# Reshaping a nanobody against a bacterial methyltransferase

The target was a putative SAM-dependent methyltransferase from Gammaproteobacteria: MQRNQPPENDELWRAFYQKTLNRKPSPWTKRAIDLNRSGHKIAVDCGCGTGADIHYLSNSGYQVHGFDIQSEAIRICHERFGENALVEVENNSFEEYDYPSCGVMIAMSSLYFADPNQFESTWQRISDSLVSGGVFAGGFLGPEDSWVSEPGRDVTPLRREQVELLFEGYEIIEFHERNEPGKTKIGNLKHWHTFFVLAVKR

The starting binder was a nanobody: QVQLVESGGGLVQAGGSLRLSCVVSGSIPSRYVVGWYRQAPGKQRELVAAINSRGNTAYVDSVKGRFTISKDNAKKTVYLQMNSLKPEDTADYFCNLLMLGREIEEVWGQGTQVTVSS

Co-folded model of the target and the binder:
Amino acid sequence: MQRNQPPENDELWRAFYQKTLNRKPSPWTKRAIDLNRSGHKIAVDCGCGTGADIHYLSNSGYQVHGFDIQSEAIRICHERFGENALVEVENNSFEEYDYPSCGVMIAMSSLYFADPNQFESTWQRISDSLVSGGVFAGGFLGPEDSWVSEPGRDVTPLRREQVELLFEGYEIIEFHERNEPGKTKIGNLKHWHTFFVLAVKR
Amino acid sequence: QVQLVESGGGLVQAGGSLRLSCVVSGSIPSRYVVGWYRQAPGKQRELVAAINSRGNTAYVDSVKGRFTISKDNAKKTVYLQMNSLKPEDTADYFCNLLMLGREIEEVWGQGTQVTVSS
């Protein structure tokens, strides 16, 4: 496991695995499917984790392509979906992944960690892979987020105007800004500054 | 270029069986997914079963245990074996090919009608 939290015994590992399996998909993924006007039932999940959205998308009849930089997450996805014809997952980065043409593009809390020196090209490749009438659902990190000033944390912050510019060729359905204190997945407090976008490509 | 031709549809009594064939002509990449879809009158087209180039499969719950998707690589043919057919299975059945090369290309067949009488 890349996080290197080896189970102390089989009971601890089973509890961790069950918690991972019971993770619910993002409600925005259902919204994205409902808005997809392209007729293409192909989805990409950027930073797919252990596959909660992959599970939902494949059960909705989508061919799902997922990737994550964490090899342990991908190993779990292979255990979950290895015999599922609709799921292709791989260990890869935002910058090196070969984005297939798709009708739904999901990047919920993952593009925060894209390489800032390559972000424009990465976004162009993501956006170019999405067909006309397809849907993007995902989040972007804002410049007031605590992670922007943390030593050794490589993130890609964008101002609201920069995010809006990324979507000039889109019909924006939802655009939500979060700028407040809150908790991380593991319970730590931080200041969150994020933008969430649900948009249909023209 | 790539074309799909379905065959094997027809009229069958409830409890009976049919085998659908989807013959793929043309050049296809090494990575692909073939899906069988069906559409009843007034309803949206829905996935029934899928098989990928590695032989992995997927089925919707309503057909699990009754339908089997398989392929013959030498004949470039994908089969849907439909057993224990029910009137609810009555629909137009369509083959779909997703070619997962440099660009994803999608091709549909013309469909074949399956009618299950009670």

Residues are numbered sequentially along each chain, without an antibody numbering scheme. All structures and outcomes were computed, not measured, with each effect coming from a comparison of predicted interfaces.

The site combined target strands, carrying Ile42, Gln63, His65, Glu88 and Glu90, with neighboring loops. Initially, binder Arg31 in CDR1 and Arg54 in CDR2 formed salt bridges with target Glu88. CDR2 also lay against the target's Gly82 to Leu86 loop, while CDR3 reached target Ile42, Gln63 and Pro100.

## Variant 1: E103G and I104V

E103G and I104V likely favored complex formation by a wide margin, and both were kept. In CDR3, Glu103 had no stable contact, while its replacement grazed target Asp98. The shorter Val104 stayed on target Pro100 but traded Ile42 for Asp98. Elsewhere, binder Arg31 gained a salt bridge with target Glu90. Removing a negative charge near Asp98 may have relieved repulsion, though neither substitution was tested alone.

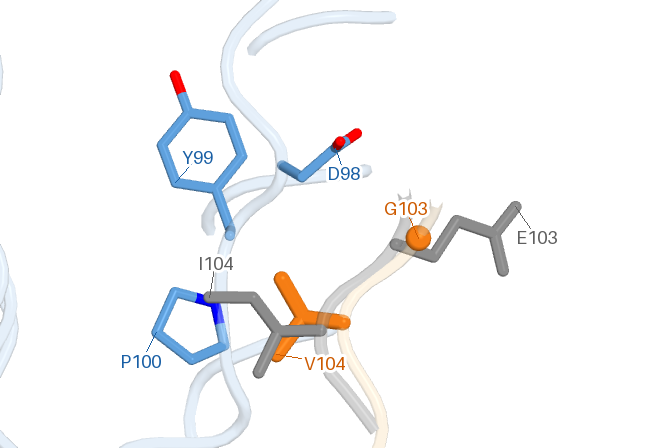
E103G and I104V near target Asp98, Tyr99 and Pro100, with the old binder laid onto the new pose, old side chains gray, new ones orange and target residues blue. In every panel, a dashed line is a polar contact in that particular model; only those that persist from model to model count as bonds in the text.

## Variant 2: V33A and N52F

With V33A and N52F, predicted binding deteriorated sharply versus the best design so far. Binder Val33 had rested on target Gln63 and Glu88, and binder Asn52 on target Ala85. The variant could not be placed reliably, so lost packing from alanine and crowding from phenylalanine are only possible explanations.

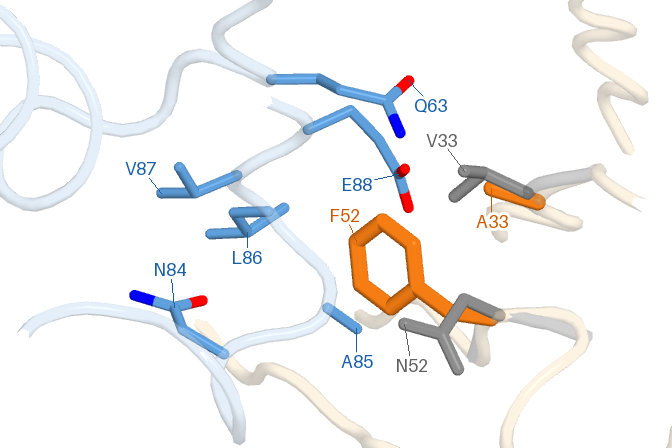
V33A and N52F laid onto the earlier pose, near target Gln63, Ala85 and Glu88.

## Variant 3: A58L and V104F

After A58L and V104F, the binder was expected to lose much of its affinity. Its Ala58 had fitted against target Ala85 and Leu86, and its Val104 against Asp98 and Pro100. No dependable pose emerged, perhaps because one or both larger side chains lacked room.

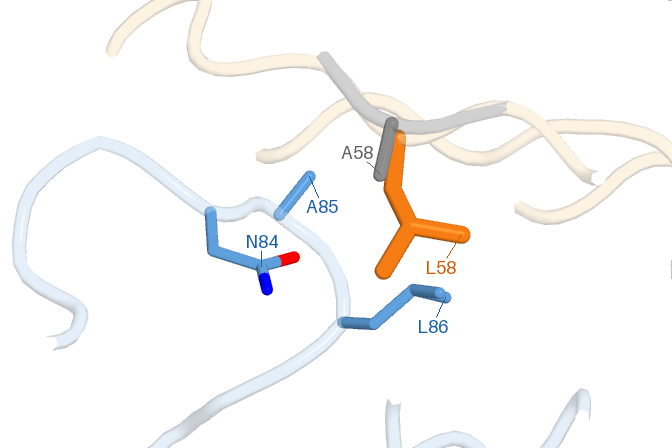
A58L laid onto the earlier pose, beside target Asn84, Ala85 and Leu86.

## Variant 4: L100Y and R102F

L100Y and R102F likely favored complex formation, and both were carried forward. Binder Tyr100 preserved leucine's packing against target His65 and Glu88 and added a hydrogen bond to the histidine. Binder Arg102 had only brushed target Asp98, and Phe102 found no lasting partner. Tyrosine plausibly suited this polar patch, but its share of the gain was not isolated.

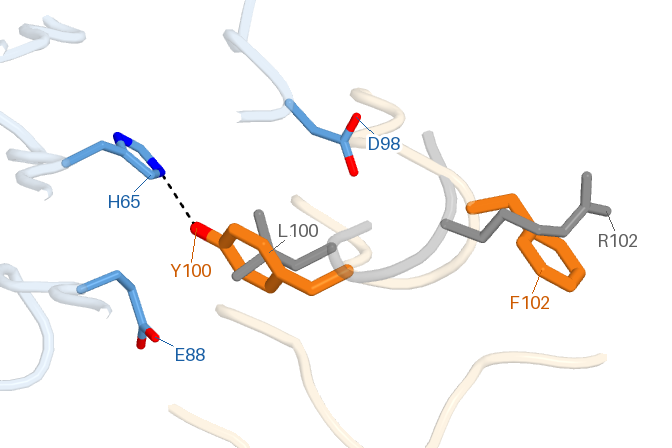
L100Y and R102F with target His65, Glu88 and Asp98.

## Variant 5: A58S and L98I

With A58S and L98I, modelled binding fell far below that of the best design so far. Binder Ser58 stayed against target Leu86 and added hydrogen bonds to Asn84 and the Ala85 backbone. However, binder Ile98 only skimmed target Ile42 and Gln63, where leucine had packed, and binder Glu106 lost its hydrogen bond to target His40. The new bonds apparently did not repay the costs.

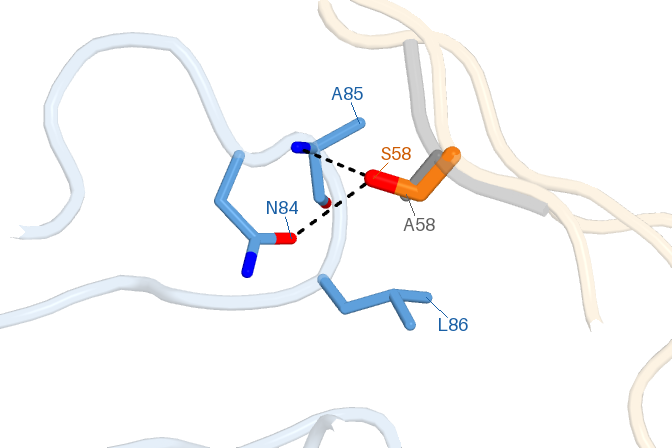
A58S beside target Asn84, Ala85 and Leu86.

## Variant 6: P29S and T57S

P29S and T57S brought a predicted gain in affinity, making this the best design so far. Binder position 29 had no stable contact before or after, and Ser57 lost the backbone hydrogen bond that threonine had made with target Ala85. In the framework, the Arg45 backbone gained a hydrogen bond to target Lys41. These contacts do not clearly explain the improvement.

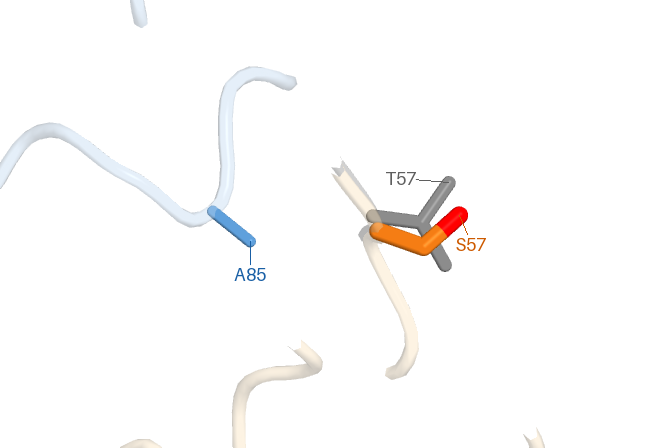
T57S next to target Ala85.

## Variant 7: A58P and E106G

A58P and E106G likely disfavored complex formation strongly, leaving no trustworthy pose. Glycine removed the binder side chain that had packed against and hydrogen-bonded to target His40. Proline, which restricts the backbone, may also have disturbed the fit that alanine had with target Ala85 and Leu86.

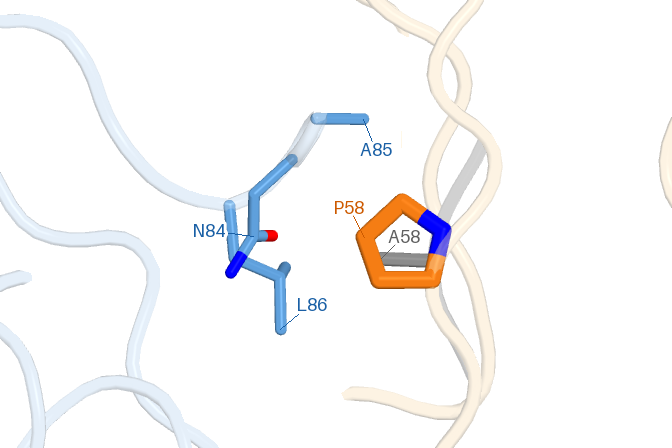
A58P laid onto the earlier pose, near target Asn84, Ala85 and Leu86.

## Variant 8: N56L and Y100R

With N56L and Y100R, predicted binding held about steady, and neither was adopted. Binder Leu56 lay against target Glu83, as asparagine had. Binder Arg100 retained a hydrogen bond to target His65 and exchanged tyrosine's packing for contacts with target Tyr97 and the Asp98 backbone, perhaps an even trade.

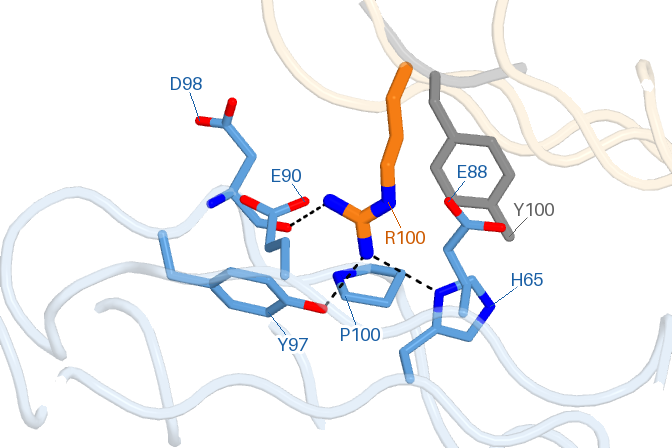
Y100R among target His65, Glu88, Tyr97 and Asp98.

## Variant 9: R31H and S57V

After R31H and S57V, computed affinity dropped steeply. Binder Arg31 had bridged target Glu88 and Glu90, whereas the shorter, mostly neutral histidine held no steady contact. Binder position 57 remained in only glancing contact with target Glu83 and Ala85. The lost salt bridges seem the likelier cause, although framework hydrogen bonds to target Lys41 also disappeared.

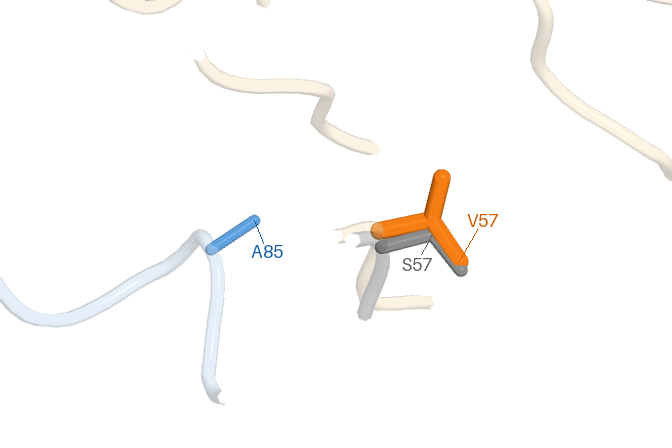
S57V next to target Ala85.

## Variant 10: R31P and R54L

R31P and R54L likely made complex formation much less favorable. Both binder arginines had paired with target Glu88, and Arg31 with Glu90 too. Neither replacement engaged the target, and the pose shifted, adding packing against target Leu86. That apparently could not make up for leaving the acidic patch without its positive partners.

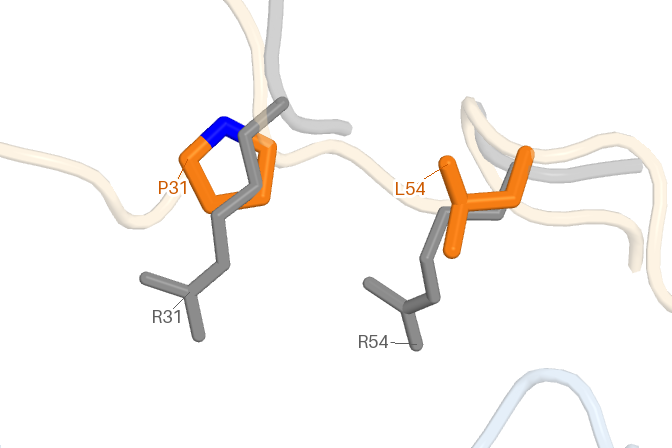
R31P and R54L, with the old binder laid onto the new pose and no target residue close enough to draw.

## Variant 11: R31S and G101T

With R31S and G101T, modelled binding worsened greatly, and the binder's placement became uncertain. Serine lacked the reach and charge with which Arg31 had met target Glu88 and Glu90. Binder Gly101 had only grazed target Asp98, but threonine may have constrained CDR3.

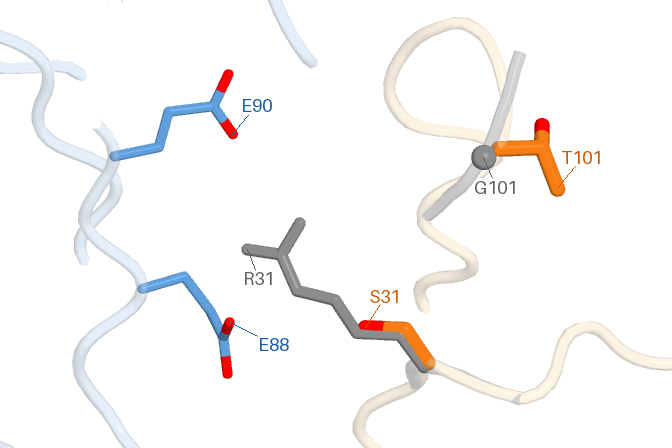
R31S and G101T laid onto the earlier pose, with target Glu88 and Glu90.

## Variant 12: N52S and N56S

After N52S and N56S, the binder was predicted to lose affinity relative to the best design so far. Its Ser52 hardly reached target Ala85, where asparagine had packed. Its Ser56 kept the contact with target Glu83 and added Ala85. Looser packing at position 52 may account for the decline.

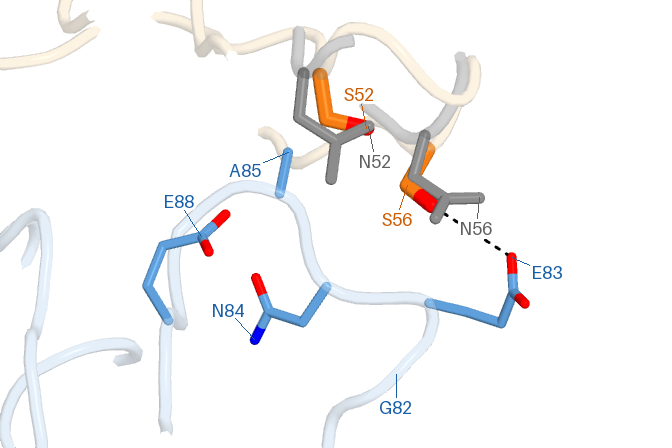
N52S and N56S beside target Gly82 through Ala85 and Glu88.

## Variant 13: R31Y and V33T

R31Y and V33T likely worked heavily against complex formation, and no reliable pose was found. Tyrosine offered bulk but no positive charge for target Glu88 and Glu90. Threonine kept roughly the shape of binder Val33, which had rested on Glu88, so the missing arginine is the more plausible cause.

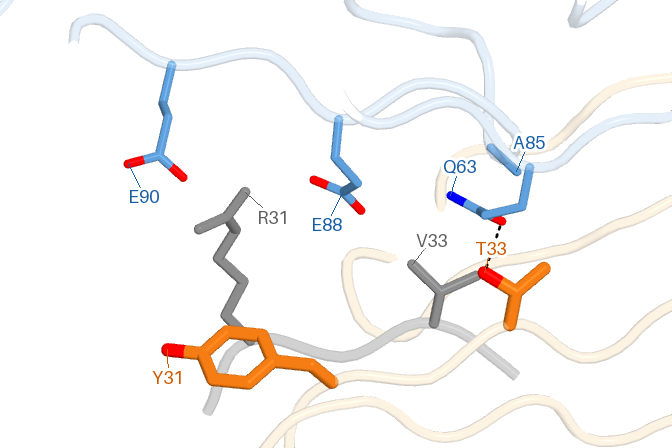
R31Y and V33T with target Gln63, Ala85, Glu88 and Glu90.

## Variant 14: L98I and Y100L

With L98I and Y100L, predicted binding roughly matched the best design so far, which stayed unchanged. Binder Ile98 kept the packing against target Ile42 and added His65. Binder Leu100 still covered target His65 and Glu88, without tyrosine's hydrogen bond, so that bond seemed dispensable here. Tolerance of L98I also cast suspicion on A58S in variant 5, although the backgrounds differed.

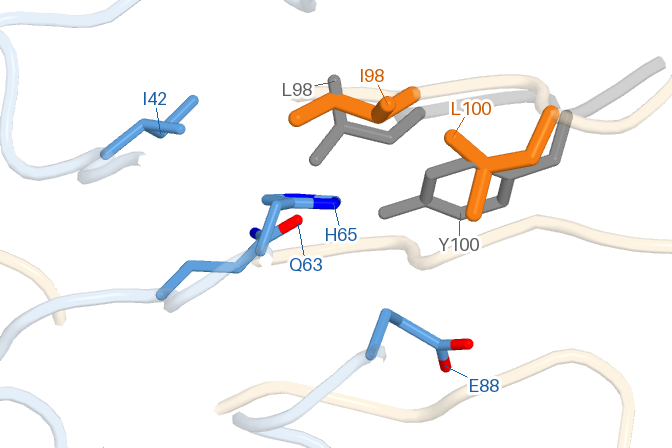
L98I and Y100L with target Ile42, Gln63, His65 and Glu88.

## Variant 15: L98A and Y100D

L98A and Y100D caused a large loss in predicted affinity and left the pose unresolved. Alanine was probably too short to replace binder Leu98 against target Ile42. Aspartate put a negative charge where binder Tyr100 had met target His65 and Glu88, possibly repelling the glutamate.

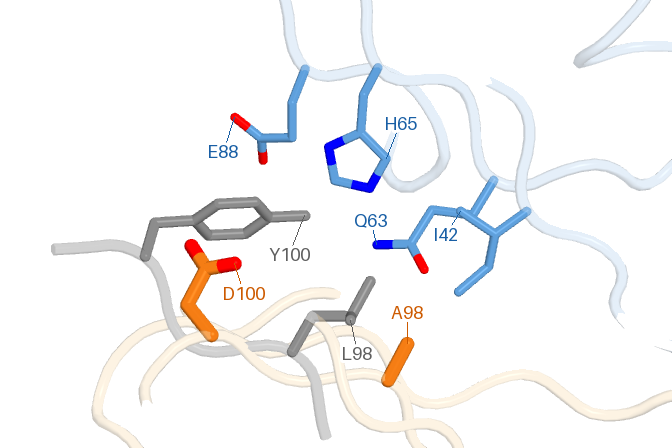
L98A and Y100D with target Ile42, Gln63, His65 and Glu88.

## Variant 16: N52S and G103Y

N52S and G103Y likely hindered complex formation severely, with no convincing pose. Binder Asn52 had rested on target Ala85, and the Gly103 backbone had hydrogen-bonded to target Asp98. Since N52S accompanied a smaller loss in variant 12, tyrosine may have done further harm by crowding or reshaping CDR3.

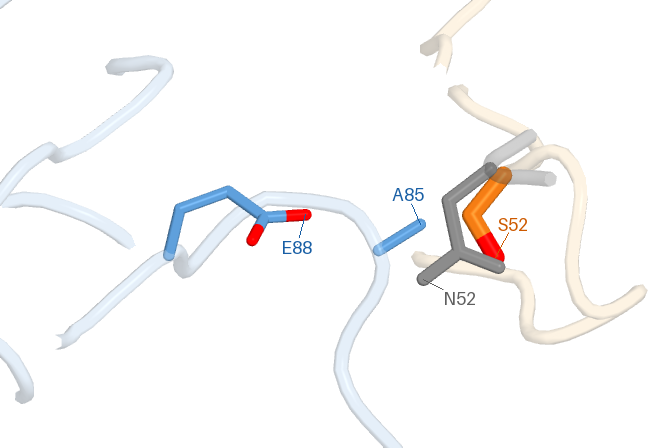
N52S near target Ala85 and Glu88.

## The final design and what the target wants

Variant 6 was the best overall, and was predicted to bind far better than the start. It carried P29S, T57S, L100Y, R102F, E103G and I104V: QVQLVESGGGLVQAGGSLRLSCVVSGSISSRYVVGWYRQAPGKQRELVAAINSRGNSAYVDSVKGRFTISKDNAKKTVYLQMNSLKPEDTADYFCNLLMYGFGVEEVWGQGTQVTVSS

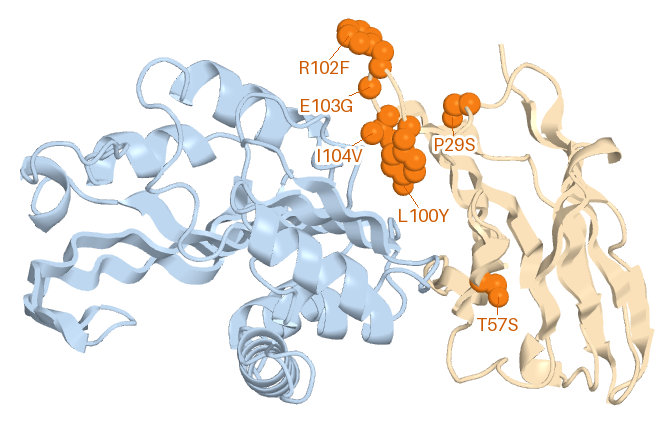
The final complex, with the target pale blue, the binder pale orange and side chains that differ from the start as orange spheres.

Above all, the predictions favored positive charge facing target Glu88 and Glu90, supplied by binder Arg31 with Arg54 alongside. Every variant that replaced Arg31 fared far worse, though each carried a second substitution.

Against target Ala85 and Leu86, they favored binder Asn52 and a small Ala58. In CDR3, they favored leucine or possibly isoleucine at 98 against target Ile42, and tyrosine, leucine or arginine at 100 against target His65. Binder Gly103 and a compact Val104 suited the target's Asp98 and Pro100. Binder Val33 on target Glu88, Glu106 on target His40, and framework Gln44 and Arg45 on target Lys41 added further contacts.

With the caveat that substitutions came in pairs, the predictions argued against bulk at binder positions 52, 58, 103 and 104, serine or proline at 58, a truncated side chain at 98, and acidic residues near the target's Glu88 and Asp98.